Scientist: The target is a transcriptional regulator from Aeromonas, or possibly one domain of it. The site is a mostly helical surface with an adjoining loop, and the binder is a nanobody.

The target sequence: MQDVIDELNEMVRQAGSQAVASDLICQETGYSMPQSTISRLCRGEGKAGLICLTAYALRHALARRAVDDEVPPPDFP

The starting binder: QVQLQESGGGLVQAGGSLRLSCAVSGSLEGILYMDWYRQAPGKQRELVASLSNGGSTLYADSVKGRFTITRDNAKNTVYLQMNSLKPEDTAVYYCHAIRVPGRDFSDFDEYWGQGTQVTVSS

Colleague: Numbering runs sequentially along each chain, with no antibody scheme. All structures and binding effects here are computed; none are measured.

Scientist: The binder's Arg103, in CDR3, only grazes target Tyr31. Glutamate in place of Arg103 would impair recognition. True?

Colleague: Not true; predicted recognition stays steady. Glutamate also just grazes Tyr31, so charge here probably matters little. The starting design remains the running best.

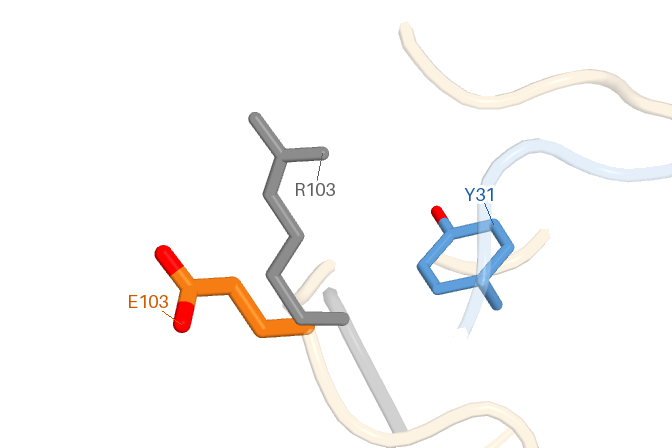
Glutamate (orange) in place of Arg103 (gray), with target Tyr31 (blue). Only one of the repeated predictions is pictured each time, with dashes for its possible hydrogen bonds; the text follows the consensus of the predictions, so the two can differ.

Scientist: Binder Leu58, in CDR2, rests on target Arg59 and His60, and Phe108, in CDR3, on target Gly49 and Leu53. Is binding better or worse with lysine in place of Leu58 and tyrosine in place of Phe108?

Colleague: Far worse, by prediction, with no reliable pose to inspect. Lysine might be repelled by Arg59, but either mutation could be responsible.

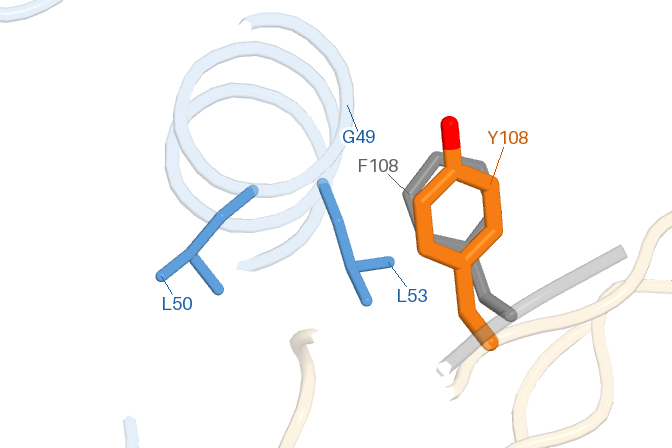
Tyrosine in place of Phe108, with target Gly49, Leu50 and Leu53.

Scientist: Binder Tyr33, in CDR1, lies against target Leu53, Tyr56 and His60. How would glutamate in place of Tyr33, with tyrosine in place of Leu58, fare?

Colleague: Likely far worse than the running best. No dependable pose emerges, though trading a ring for a charge on this largely nonpolar patch is plausibly costly.

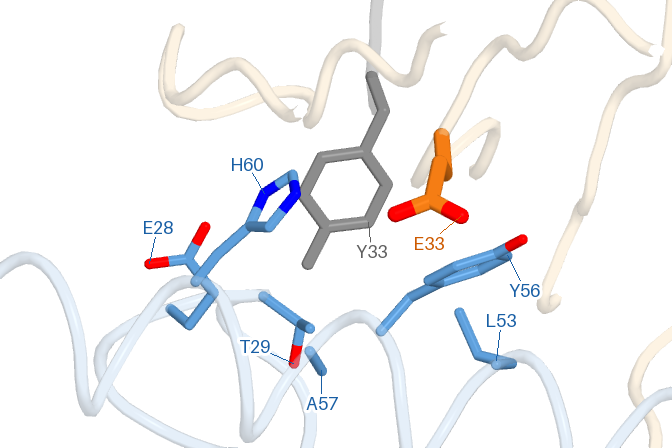
Glutamate in place of Tyr33, with target Leu53, Tyr56 and His60.

Scientist: Binder Ser52 hydrogen-bonds to target Glu28 and touches His60, while binder Ile98 meets target Leu53 and Tyr56. Judge aspartate in place of Ser52 with tyrosine in place of Ile98: does binding drop?

Colleague: No, predicted binding holds steady. Tyrosine keeps the same partners. Aspartate forms a salt bridge with target Arg64 but sits near the negative Glu28, effects that may cancel.

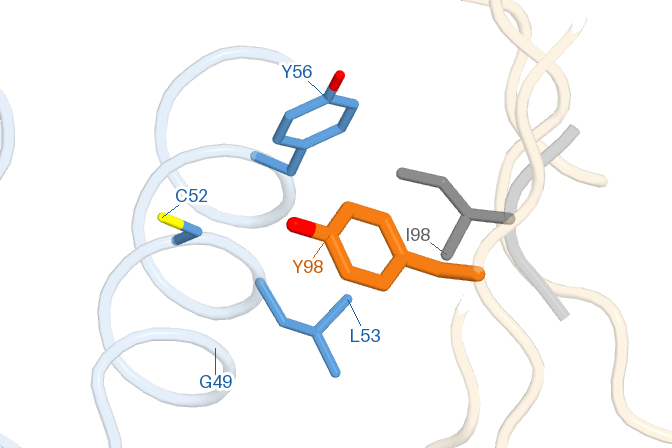
Tyrosine in place of Ile98, with target Leu53 and Tyr56.

Scientist: Binder Gly54 brushes target Arg64, and the backbone of binder Gly102 hydrogen-bonds to target Tyr31. Glutamate in place of Gly54 with serine in place of Gly102 would impair recognition. True?

Colleague: True, predicted recognition is impaired. Glutamate only skims target Glu28 and Arg64, and serine makes no lasting contact. The lost bond or the acid near Glu28 could explain it.

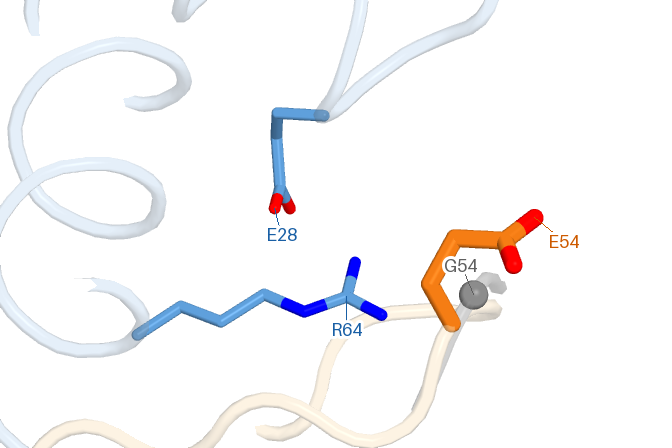
Glutamate in place of Gly54, with target Glu28 and Arg64.

Scientist: Take tyrosine in place of Leu58, beside target Arg59 and His60, and tryptophan in place of Phe108, beside target Gly49 and Leu53. Better or worse?

Colleague: Worse, the prediction says. Tryptophan adds target Cys52, but tyrosine trades His60 for target Ala63, and binder Val100 leaves target Tyr31. The larger rings may shift the fit.

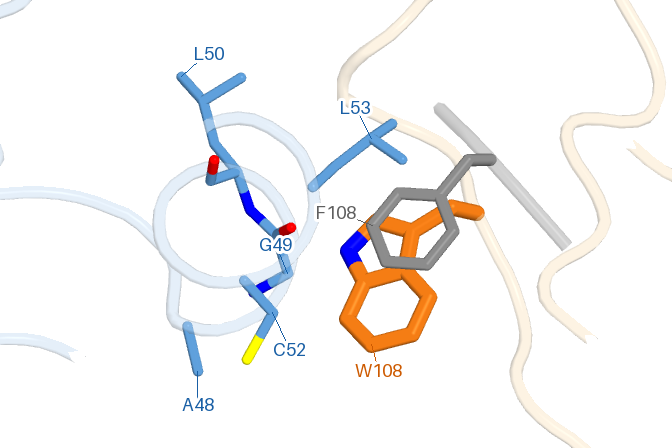
Tryptophan in place of Phe108, with target Gly49, Cys52 and Leu53.

Scientist: Binder Asn53, in CDR2, has no consistent target contact. How would arginine in place of Asn53 fare?

Colleague: Better, by prediction, and this becomes the running best. Arginine hydrogen-bonds to the backbone of target Thr29, probably because it reaches farther. Binder Ser56 also gains packing and a backbone bond on target His60.

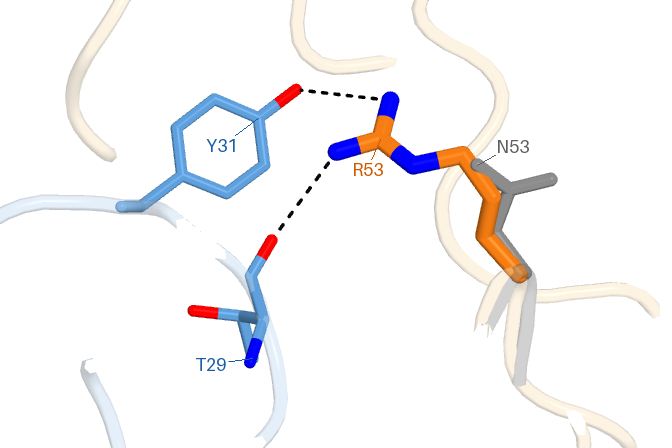
Arginine in place of Asn53, with target Thr29 and Tyr31.

Scientist: Binder Ser56 now bonds to both the side chain and backbone of target His60, while Leu58 touches target Arg59 and His60. With valine in place of Ser56 and methionine in place of Leu58, does binding drop?

Colleague: Yes, predicted binding drops sharply. Methionine keeps leucine's partners and adds target Ala63, but valine only leans on target Arg64. Losing serine's hydrogen bonds is a likely cause, though it is not isolated.

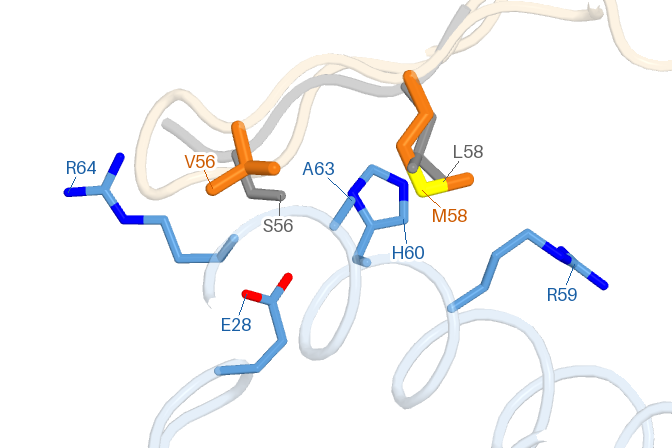
Valine in place of Ser56 and methionine in place of Leu58, with target Arg59, His60 and Arg64.

Scientist: Binder Leu51 hardly reaches target His60. Glutamine in place of Leu51 would impair recognition. True?

Colleague: Not true; recognition is expected to stay level. Glutamine is equally marginal to the interface, which may be why its polarity makes little difference.

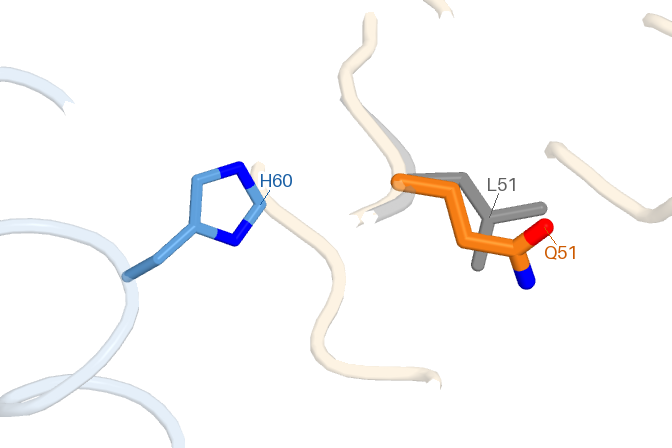
Glutamine in place of Leu51, with target His60.

Scientist: Binder Phe105, in CDR3, covers target Ile25, Thr29, Tyr31, Met33, Leu50, Leu53, Thr54 and Ala57. Better or worse with leucine in place of Phe105?

Colleague: Neither, predicted binding is similar. Leucine covers less but retains Thr29, Tyr31, Met33 and Leu53, so a smaller hydrophobic group seems sufficient. Phenylalanine stays.

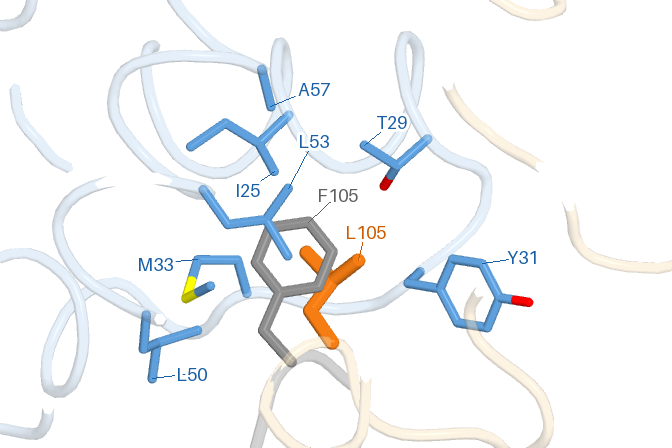
Leucine in place of Phe105, with target Thr29, Tyr31, Met33 and Leu53.

Scientist: Binder Arg53 bonds to target Thr29, and binder Ser56 to target His60. How would glycine in place of Arg53 and arginine in place of Ser56 fare?

Colleague: Likely far worse. The modelled pose is too uncertain to read, but removing both of those hydrogen-bonding side chains is a plausible reason.

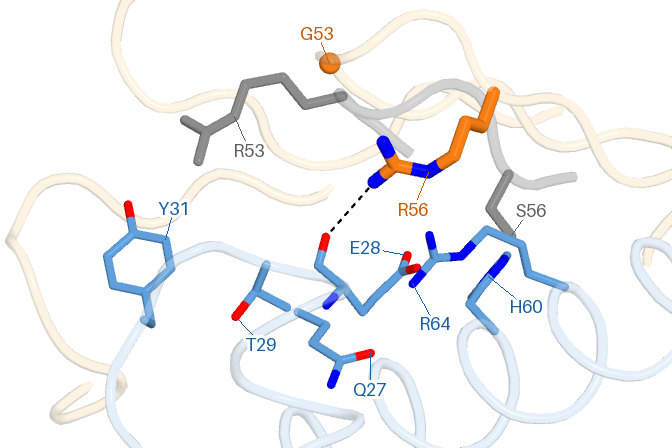
Glycine in place of Arg53 and arginine in place of Ser56, with target Thr29, His60 and Arg64.

Scientist: Binder Ser50 hydrogen-bonds to target Tyr56 and His60, near where Leu58 meets target Arg59 and His60. Judge glutamine in place of Ser50 with tyrosine in place of Leu58: does binding drop?

Colleague: Yes, steeply in the prediction. Glutamine bonds only to His60, tyrosine touches only Arg59, and binder Asp35 loses its hold on target Tyr56. The added bulk probably disturbs this polar network.

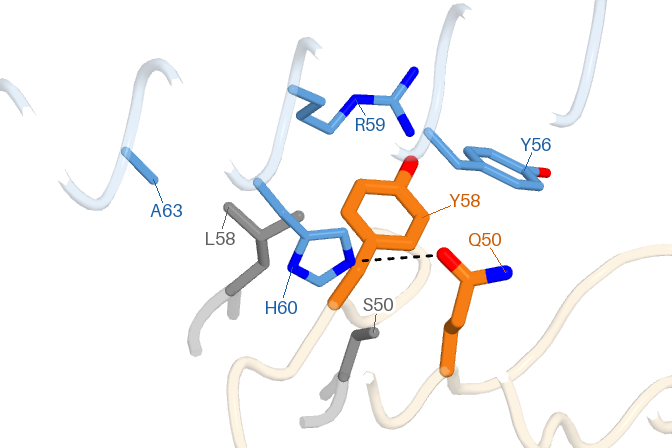
Glutamine in place of Ser50 and tyrosine in place of Leu58, with target Tyr56, Arg59 and His60.

Scientist: Binder Ser52 bonds to target Glu28 and touches His60; binder Arg103 skims target Tyr31. Arginine in place of Ser52 with leucine in place of Arg103 would impair recognition. True?

Colleague: True, and the predicted loss is large. Arginine forms a salt bridge with Glu28 but approaches the target's positive Arg64, and binder Ser56 loses its bonds to His60. Leucine remains peripheral. The salt bridge apparently cannot repay the disruption.

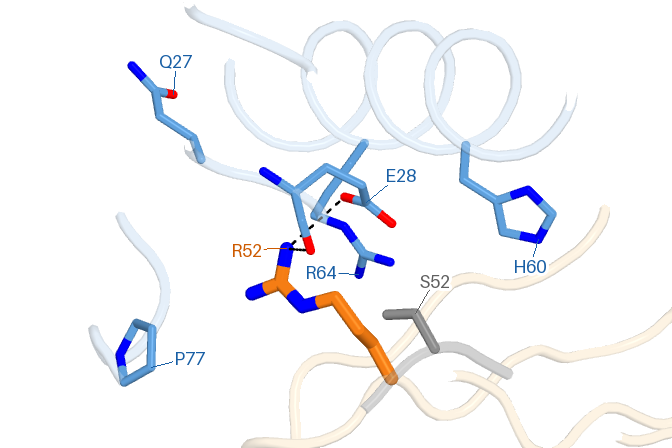
Arginine in place of Ser52, with target Glu28, His60 and Arg64.

Scientist: Binder Tyr33 sits on target Leu53, Tyr56 and His60, and the binder's Gly54 backbone bonds to target Arg64. Better or worse with phenylalanine in place of Tyr33 and alanine in place of Gly54?

Colleague: Better, as computed, and both join the running best. Phenylalanine keeps the ring's contacts and adds target Ala57, while alanine rests on target Glu28. Closer nonpolar packing may help, but neither mutation can take sole credit.

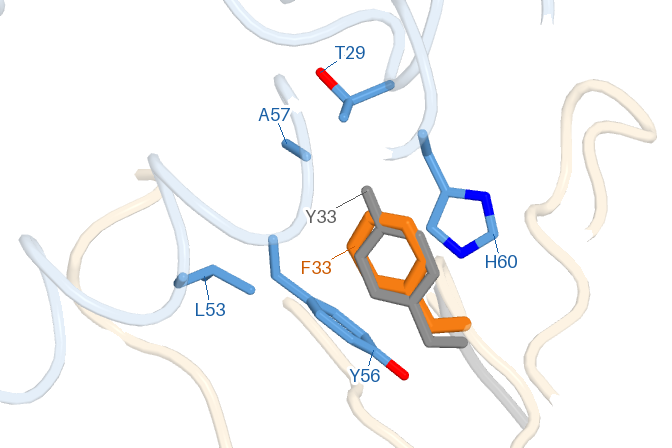
Phenylalanine in place of Tyr33, with target Leu53, Tyr56, Ala57 and His60.

Scientist: Binder Ala54 touches target Glu28, and Phe105 the target patch around Tyr31 and Met33. How would glycine in place of Ala54 and tryptophan in place of Phe105 fare?

Colleague: Likely on par with the running best, which stays. Glycine's backbone bonds to target Glu28 and Arg64, and tryptophan to the backbone of target Ser32. Binder Val100 and Gly102 lose their bonds to Tyr31, perhaps offsetting those gains.

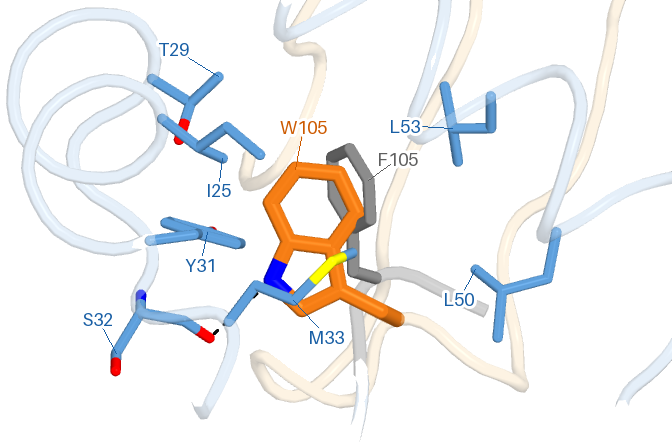
Tryptophan in place of Phe105, with target Tyr31, Ser32 and Met33.

Scientist: Binder Leu58 contacts target Arg59 and His60, and binder Ser106 contacts target Leu50. With phenylalanine in place of Leu58 and aspartate in place of Ser106, does binding drop?

Colleague: Yes, it is predicted to drop. Both positions keep their partners, so the contacts do not explain it.

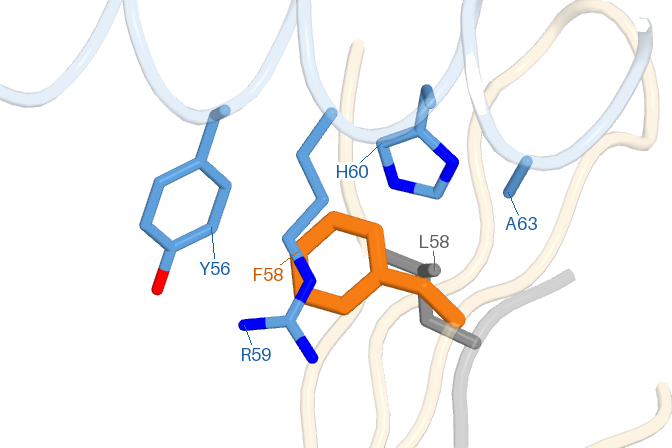
Phenylalanine in place of Leu58, with target Arg59 and His60.

Scientist: Binder Ala54 rests against target Glu28. Serine in place of Ala54 would impair recognition. True?

Colleague: True, modelled recognition suffers, although serine hydrogen-bonds to target Glu28 and Arg64. Those bonds may not repay the cost of stripping water from the polar groups.

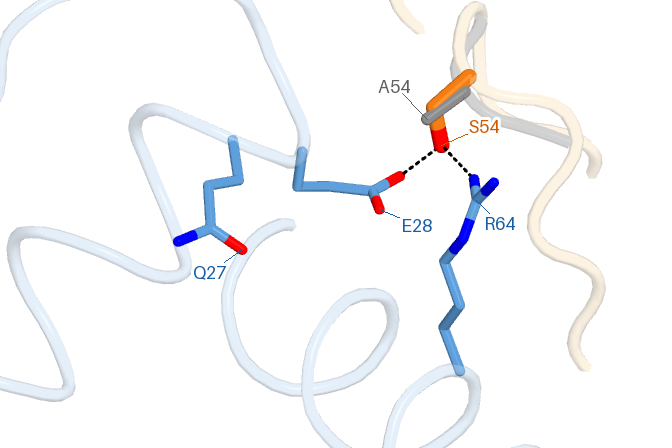
Serine in place of Ala54, with target Glu28 and Arg64.

Scientist: At that same contact with target Glu28, is leucine in place of Ala54 better or worse?

Colleague: Worse, according to the prediction. Leucine touches target Arg64 as well as Glu28, but a bulky hydrophobic group probably suits these charged neighbours poorly.

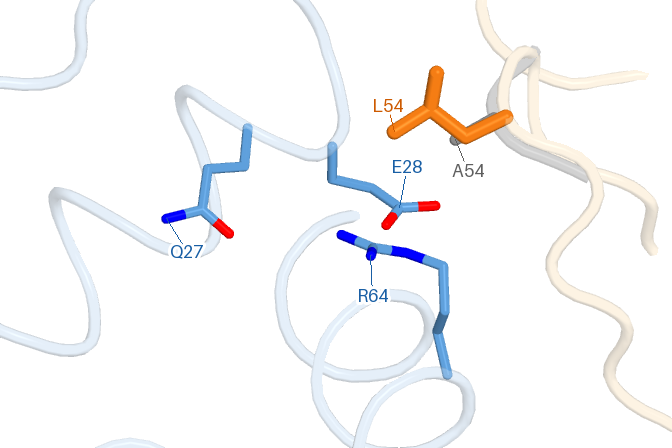
Leucine in place of Ala54, with target Glu28 and Arg64.

Scientist: Binder Glu29, in CDR1, has no stable target contact. Binder Val100, in CDR3, lies on target Tyr31 and bonds to it through its own backbone. How would serine in place of Glu29 and leucine in place of Val100 fare?

Colleague: Likely better, making this the running best. Leucine still touches Tyr31, though the backbone bonds from binder positions 100 and 102 disappear. Binder Ala54 gains a backbone bond with target Glu28, and Phe105 trades target Leu53 for Ser32. A subtly different fit or the removed charge may help; the two mutations cannot be separated.

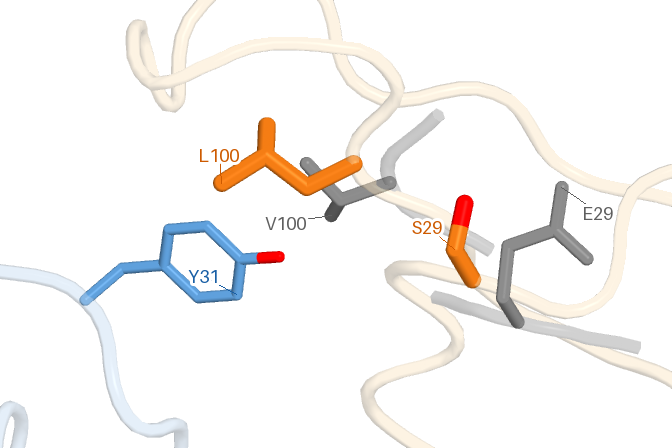
Leucine in place of Val100 and serine in place of Glu29, with target Tyr31.

Scientist: Which design is best overall?

Colleague: That one, carrying Ser29, Phe33, Arg53, Ala54 and Leu100. It is predicted to bind far better than the start, with a confidently modelled interface.

Its sequence: QVQLQESGGGLVQAGGSLRLSCAVSGSLSGILFMDWYRQAPGKQRELVASLSRAGSTLYADSVKGRFTITRDNAKNTVYLQMNSLKPEDTAVYYCHAIRLPGRDFSDFDEYWGQGTQVTVSS

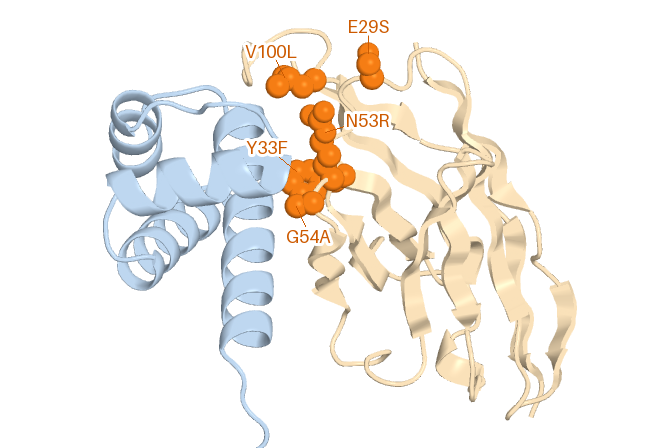
The final complex, with the target pale blue, the binder pale orange and side chains that differ from the start as orange spheres.

Scientist: So what does this target want from a binder?

Colleague: The predictions favor hydrophobic side chains at binder positions 33, 98 and 108, over the target helix bearing Leu53 and Tyr56, and at 32, 100 and 105, around target Tyr31. Position 105 tolerates some change in size. They also favor compact polar residues, binder Asp35, Ser50, Ser52 and Ser56, for hydrogen bonds across target Tyr56, His60 and Glu28. A long donor at binder position 53 reaches the backbone of target Thr29, and alanine suits position 54 better than serine or leucine.

They disfavor enlarging those serines, putting an acid at binder position 33 or replacing Leu58, although that evidence all comes from paired mutations. Near target Glu28 and Arg64, an added hydrogen bond or salt bridge is no guarantee of better predicted binding.